The target was an AMP-binding enzyme from an unclassified Oleiphilus.

Target sequence: MGRLDQQVKVRGYRIELGEIETLMRQHDAIDDCALSVREVRAGDTRLIAYVVWKNSPISLSELREHLRQQLPPYMVPQHLEALGELPRTLNNKLDRKVLQSW

Starting binder sequence: SIFAKYRRKIARAKSIEELIRILEEAVDELIRETGVSERALRKVLNGYKKLMSEYENPKRTAYSAISSFRRLYRRHKANQ

Co-folded model of the target and the binder:
Amino acid sequence: MGRLDQQVKVRGYRIELGEIETLMRQHDAIDDCALSVREVRAGDTRLIAYVVWKNSPISLSELREHLRQQLPPYMVPQHLEALGELPRTLNNKLDRKVLQSW
Amino acid sequence: SIFAKYRRKIARAKSIEELIRILEEAVDELIRETGVSERALRKVLNGYKKLMSEYENPKRTAYSAISSFRRLYRRHKANQ
Repeated sequence: MGRLDQQVKVRGYRIELGEIETLMRQHDAIDDCALSVREVRAGDTRLIAYVVWKNSPISLSELREHLRQQLPPYMVPQHLEALGELPRTLNNKLDRKVLQSW
Repeated sequence: SIFAKYRRKIARAKSIEELIRILEEAVDELIRETGVSERALRKVLNGYKKLMSEYENPKRTAYSAISSFRRLYRRHKANQ
């Protein structure tokens, strides 16, 4: 059952960020990842993927191709950022507040 | 450490060209000082160089590259 704090609305679609993250983690190059949303203006919400690479990065095109095989287009991130590590709370959980403030 | 030194250089960098030069210097030093495979380090370096401008935040991308080099170094040490 999806948690409401990981469910976001993009262009009227209700999106579970965890579903996207799970599929991303299946890619051999990805060590860890997290999704965030950024509203660039009213009604224009973008999906951003933050990725920790195991070793070598892949292109946005390769990531999008991997995801398009199993996700509808509106669930595929438009932007990609590489991180050395994901931000964590004191409880070692993903700190989505930090991601959202970027 | 080598990794901390290059992270500080990345923090001060003002361009993608400077970020790439910093990563090249880091790899050169790692090859000289640690014995980590040159082939492995340069493969990772080349991946980051090709994609540096495609990612949203070049400075974060450079920090990610340093972390990838550190993972190669840790694996190298574990095999010693």

Every structure and binding outcome described here was computed, and none was measured.

The first variant carried Y48→S + E56→L. In the starting binder, which served as the parent, Y48 on helix 3 lay against target W53 and P57. Loop residue E56 touched target H79 and E81, hydrogen-bonded to H79 and paired its backbone with that of target L80. Predicted affinity fell far below the parent's, and no reliable bound structure emerged. Serine probably left the target's tryptophan and proline poorly covered, although the leucine may also have contributed.

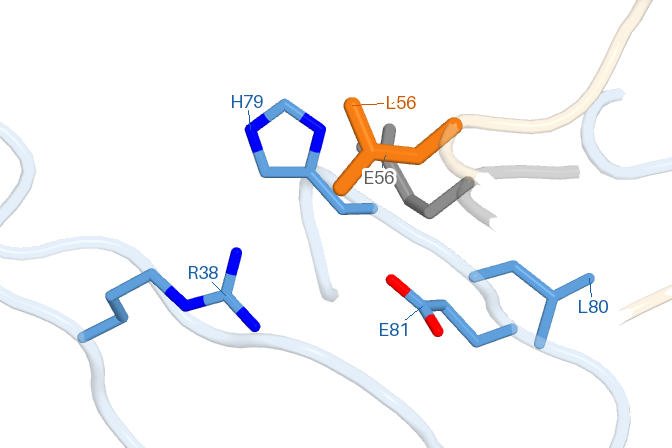
Binder E56→L near target H79, L80 and E81, with the old side chain gray, the new one orange and target residues blue. The close-ups each come from a single predicted structure, whose polar contacts are dashed; the discussion ignores those that don't recur across predictions.

In K43→S + S68→Y, the original lysine only grazed target S56, while S68 on helix 4 rested against target N55 and hydrogen-bonded to its backbone. The pair appeared to hurt modelled binding badly, leaving the binder's placement uncertain. Tyrosine may have been too large for a site so near the target backbone, but its effect was not isolated.

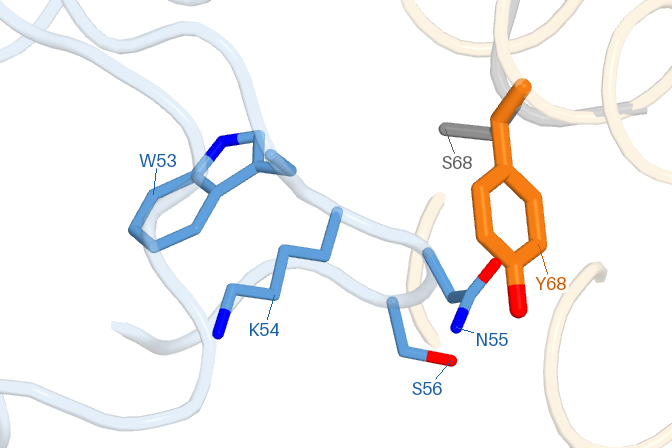
Binder S68→Y, overlaid on the parent's pose, near target W53, K54, N55 and S56.

Y48→W + S64→I changed the tyrosine over target W53 and P57, along with a helix 4 serine that touched target A82 and L83 and hydrogen-bonded to the L83 backbone. This binder was predicted to stick much less tightly. The tryptophan reached target A82 as well, and the isoleucine added target G84 but could not keep the hydrogen bond. Binder Y55 also lost its hold on target W53, P57 and the I58 backbone, suggesting that the added bulk displaced a neighbor.

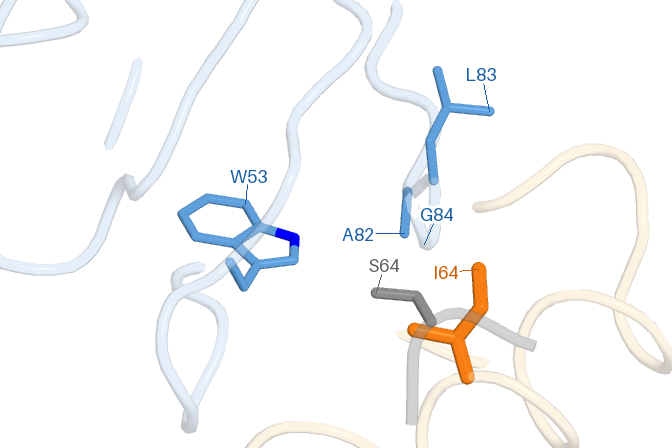
Binder S64→I near target W53, A82, L83 and G84.

G47→W replaced a helix 3 glycine that just brushed target P57. In silico, this was a large downgrade, with no dependable pose. The absence of a side chain had probably let the helix approach closely, leaving no room for an indole ring.

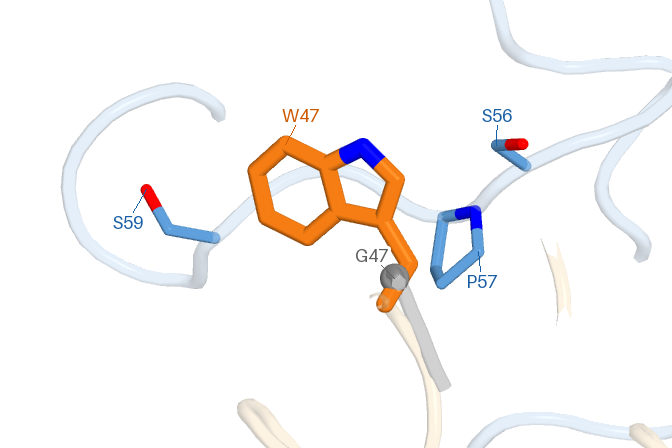
Binder G47→W near target S56, P57 and S59.

V44→Y + N57→H altered a helix 3 valine that rested on target N55 and a loop asparagine that scarcely reached target E81. Computed affinity stood below the parent's. The tyrosine hydrogen-bonded to target N55 and touched S56, while the histidine bonded to target E81 through both side chain and backbone. However, binder E56 lost its links to target H79 and L80, so the new bonds may have cost more in loop geometry than they returned.

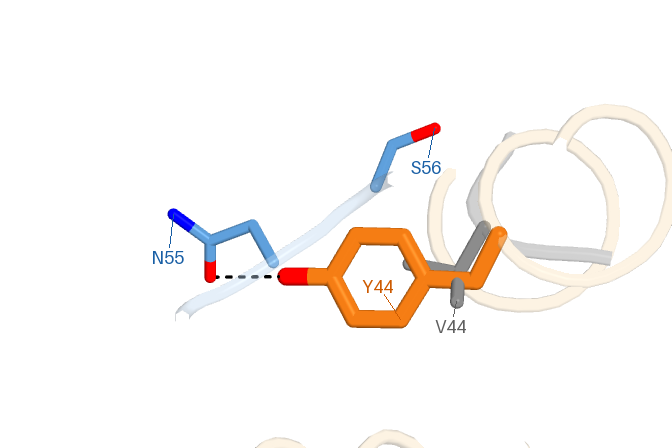
Binder V44→Y near target N55 and S56.

E56→G removed the loop side chain that lay against target H79 and E81, at the position that paired with the target L80 backbone. The substitution appeared to help predicted binding, and this variant became the parent. Glycine made only glancing contact with target L80 and E81, and binder Y55 lost a hydrogen bond to target W53, so the contacts did not explain the gain. Possible causes were greater backbone freedom and the removal of a negative charge beside target E81.

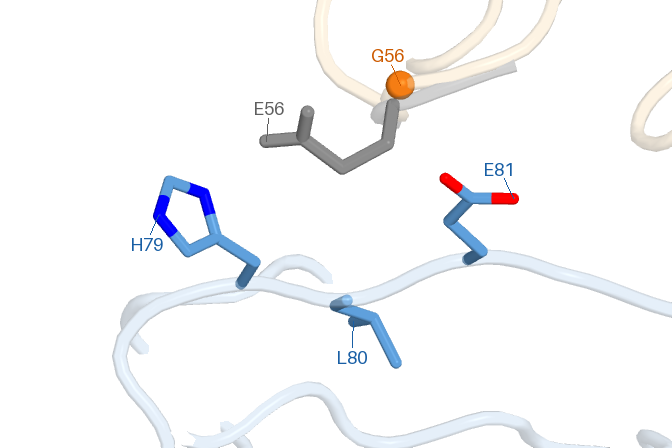
Binder E56→G near target H79, L80 and E81.

Next came L51→V + S53→G. The leucine on helix 3 had spanned target P57, I58 and S59, whereas the loop serine had no lasting target contact. The binder was predicted to hold more tightly, and both substitutions joined G56 in the parent. Valine touched only target P57, but the backbones of binder G56 and N57 now hydrogen-bonded to target L80 and E81, respectively. Binder Y55 ceased packing against target P57, as did binder S68 against target N55. A smaller side chain, a more flexible loop or both may have let the loop settle along the target strand.

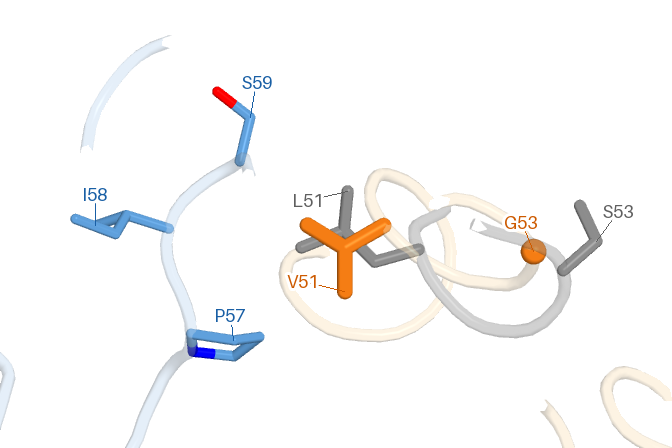
Binder L51→V + S53→G with target P57, I58 and S59.

E54→L + N57→K changed two loop residues: the glutamate hydrogen-bonded to the backbone of target L60, and the asparagine used its own backbone to bond to target E81. Modelling indicated a severe downgrade and gave no trustworthy complex. Leucine could not replace the glutamate's hydrogen bond, a plausible cause, although lysine may also have disturbed the loop.

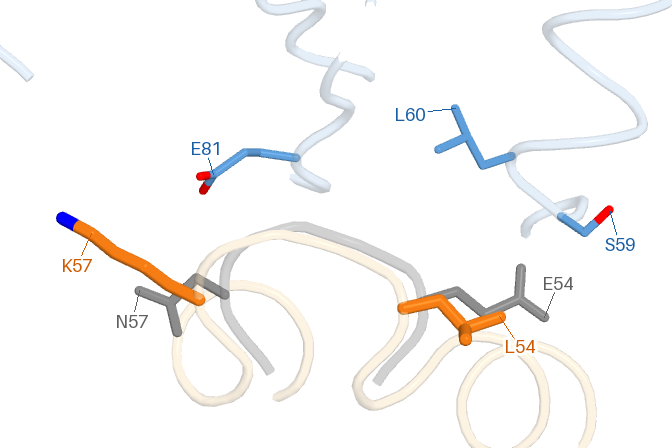
Binder E54→L + N57→K near target S59, L60 and E81.

Y55→W enlarged the loop tyrosine that nestled among target W53, L80 and A82 and hydrogen-bonded to the target I58 backbone. Expected affinity lay far below that of the parent. Tryptophan retained target W53 and L80 and reached L60 and L63, but gave up A82 and the bond to I58. Additional hydrophobic surface apparently could not make up for tyrosine's shape and hydroxyl group.

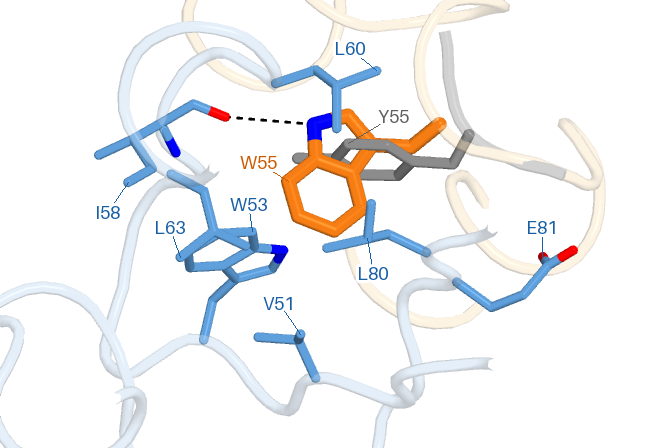
Binder Y55→W among target W53, I58, L60, L63 and L80.

Y48→I exchanged the ring lying against target W53 and P57 for a branched aliphatic side chain. This seemed to harm computed binding greatly. Isoleucine kept only target P57, and binder N57 lost its bond to target E81, although the backbone of binder K43 gained one to target S56. Hydrophobicity alone seemed insufficient without the reach and flat face needed to meet the target tryptophan.

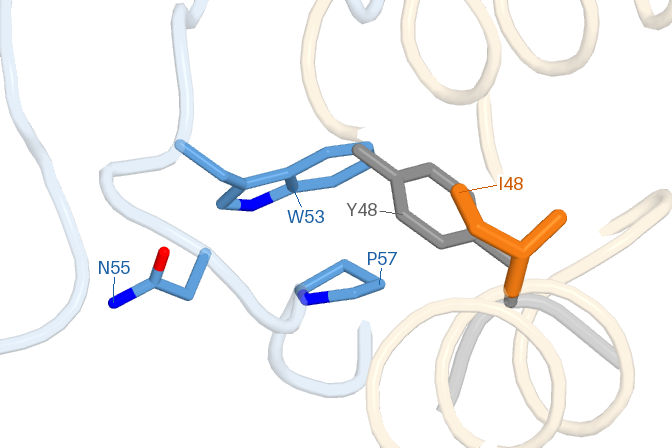
Binder Y48→I near target W53, N55 and P57.

Y55→E put a carboxylate in place of the ring that contacted target W53, I58, L80 and A82. The resulting binder was expected to attach far more weakly. Glutamate touched target L60 and L80 and hydrogen-bonded to the L80 backbone, while binder G56 lost its own bond there. A charge was probably ill suited to this largely nonpolar site, and it may have competed with the loop's backbone pairing.

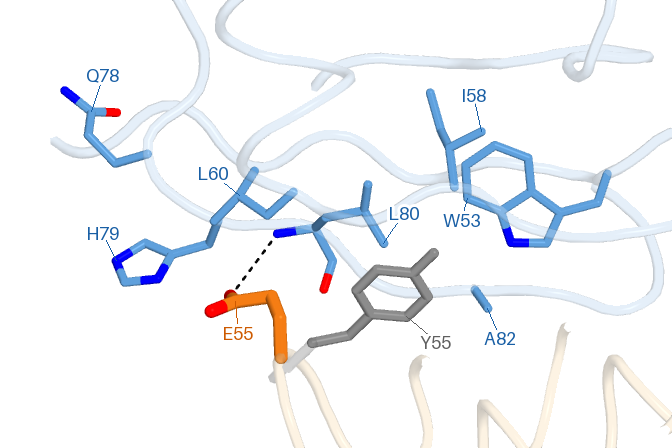
Binder Y55→E among target W53, I58, L60, L80 and A82.

G56→R + S64→M lengthened two small residues, the glycine paired with the backbone of target L80 and the serine against target A82 and L83. The calculation showed a major step down, and the binder could not be placed with confidence. Crowding along the target strand was a plausible reason, though either substitution could have been responsible.

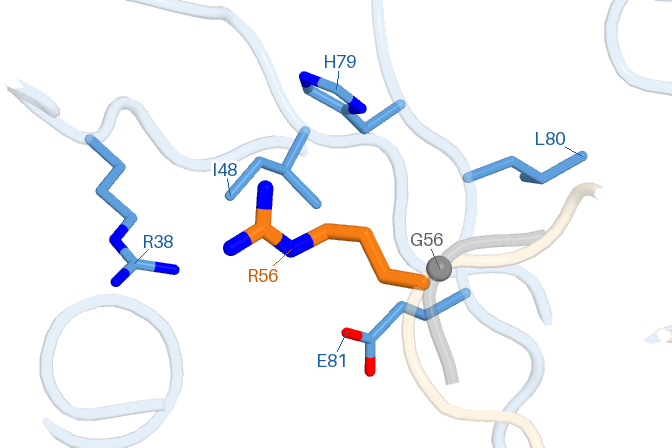
Binder G56→R near target R38, H79, L80 and E81.

Y48→N + N57→E replaced the tyrosine covering target W53 and P57 and the asparagine whose backbone bonded to target E81. Modelled affinity came out far beneath the parent's. Binder N48 touched only target P57, binder E57 made no stable contact, and binder G56 lost its pairing with target L80. New bonds from binder K43 to target S56 and from binder Y55 to the target L60 backbone did not compensate. Loss of the ring and repulsion from target E81 may both have mattered.

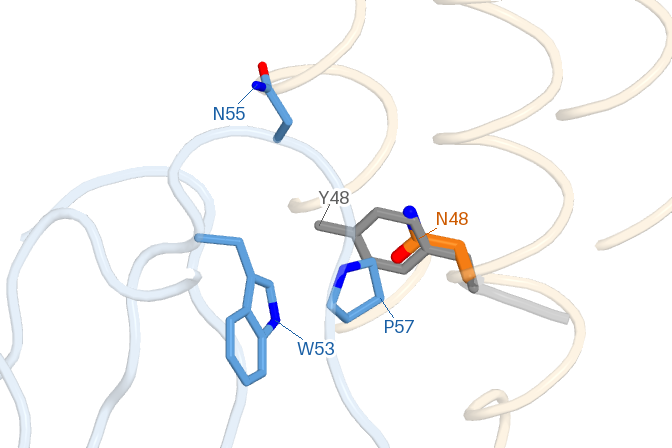
Binder Y48→N near target W53, N55 and P57.

V51→K substituted lysine for the helix 3 valine resting on target P57. The change appeared very damaging to predicted binding, and no well-defined complex resulted. A long, charged side chain was probably a poor partner for the nonpolar proline ring, which both leucine and valine had contacted.

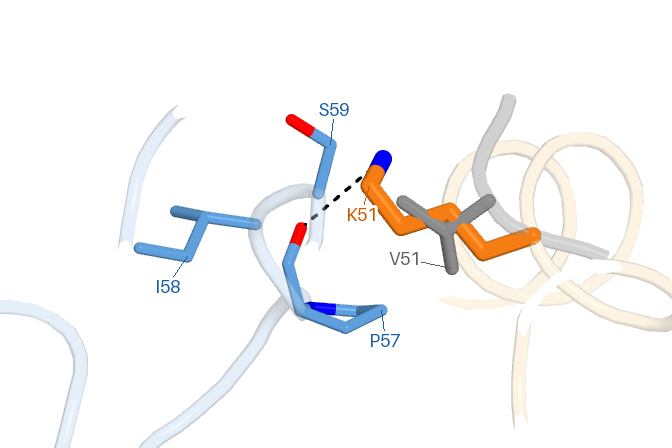
Binder V51→K near target P57, I58 and S59.

Y48→F + G56→Y removed the hydroxyl from the ring on target W53 and P57 and added a ring to the glycine paired with target L80. The binder was predicted to stick less tightly. Phenylalanine preserved both contacts, and the new tyrosine kept the backbone pairing while touching target H79 and E81. Binder E54 gained packing against target S59 and L60, and binder Y55 against target P57, but binder N57 lost its bond to target E81. A less adaptable loop could have explained the decline, although a role for the missing hydroxyl was not excluded.

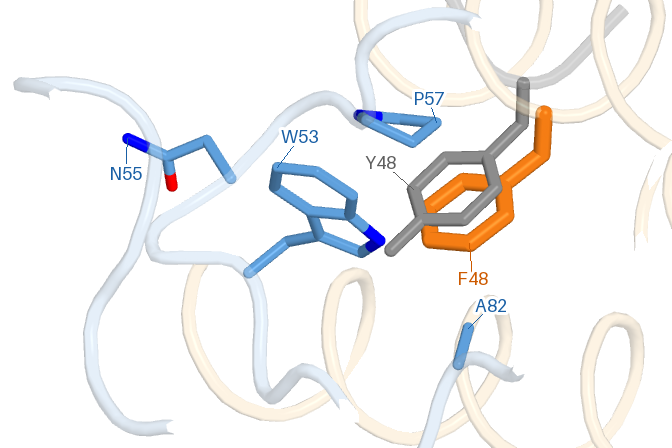
Binder Y48→F near target W53, N55, P57 and A82.

Y48→V placed a short, branched side chain where tyrosine had met target W53 and P57. Computationally, it was a steep downgrade, without a credible bound arrangement. Valine, smaller still than isoleucine, presumably could not span the two target rings.

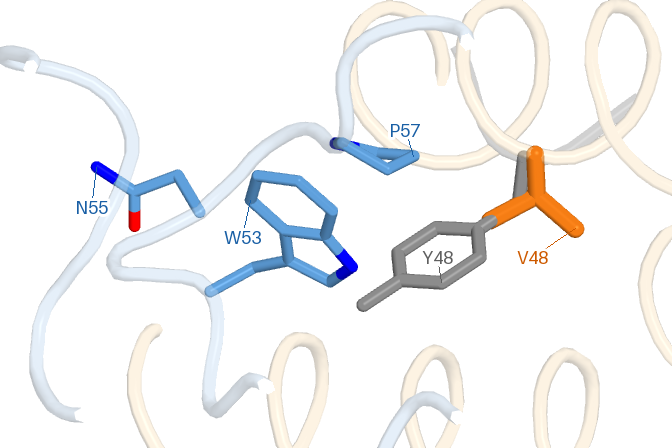
Binder Y48→V, overlaid on the parent's pose, near target W53, N55 and P57.

Y48→T offered a hydroxyl on a small side chain at the same site over target W53 and P57. Predicted affinity again stood far below the parent's, and the pose was unresolved. A hydroxyl so close to the helix was apparently no substitute for aromatic packing.

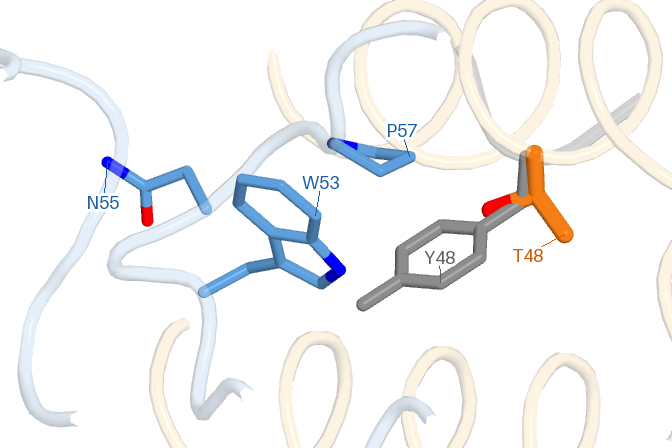
Binder Y48→T, overlaid on the parent's pose, near target W53, N55 and P57.

Y48→W + E54→S enlarged the ring against target W53 and P57 and shortened the glutamate bonded to the target L60 backbone. Together they seemed to weaken modelled binding sharply. Tryptophan kept both contacts, added target A82 and hydrogen-bonded to the target N55 backbone, while the new serine made no persistent contact. Binder Y55 regained target P57, and binder S64 bonded to the backbones of target A82 and G84. The lost link to target L60 or strain from the larger ring may have outweighed these additions, but tryptophan was never tested alone at this position.

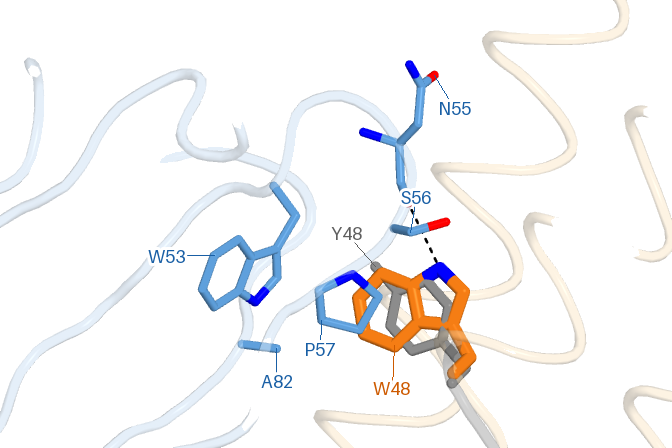
Binder Y48→W near target W53, N55, P57 and A82.

The best design overall carried L51→V + S53→G + E56→G. It had a confidently modelled interface and was predicted to bind far better than the starting binder.

Final binder sequence: SIFAKYRRKIARAKSIEELIRILEEAVDELIRETGVSERALRKVLNGYKKVMGEYGNPKRTAYSAISSFRRLYRRHKANQ

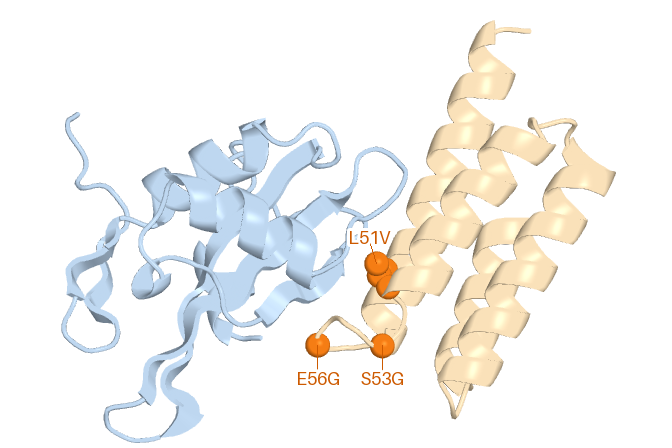
The whole final complex, with the target pale blue, the binder pale orange and the substitutions L51→V + S53→G + E56→G as orange spheres.

Taken together, the predictions favored an interface built around two binder tyrosines. Y48 covered target W53 and P57, while Y55 sat among target W53, L80 and A82 and bonded to the I58 backbone. Every variant that replaced either one fared worse, although the one with phenylalanine at position 48 declined least.

Around these anchors, the predictions favored a compact nonpolar residue at binder position 51 together with glycine at 53, and glycine at 56, the only substitution that helped when tested alone. This combination placed the loop backbone within hydrogen-bonding reach of target L80 and E81, while binder E54 held the backbone of target L60. On helix 4, the best design kept small serines at 64 and 68 against the target surface. Binder R60, S67 and R71 also made contact but were never varied.

The clearest things to avoid were bulk at binder position 47, small or aliphatic residues at 48, lysine at 51, and a larger ring or a negative charge at 55. Paired substitutions also cautioned, less directly, against enlarging binder residues 44, 56, 64 or 68 and against replacing E54 or N57. Added contacts repeatedly came with weaker predicted binding, so this target appeared to reward well-seated tyrosines and a closely fitted loop more than extra side-chain bulk.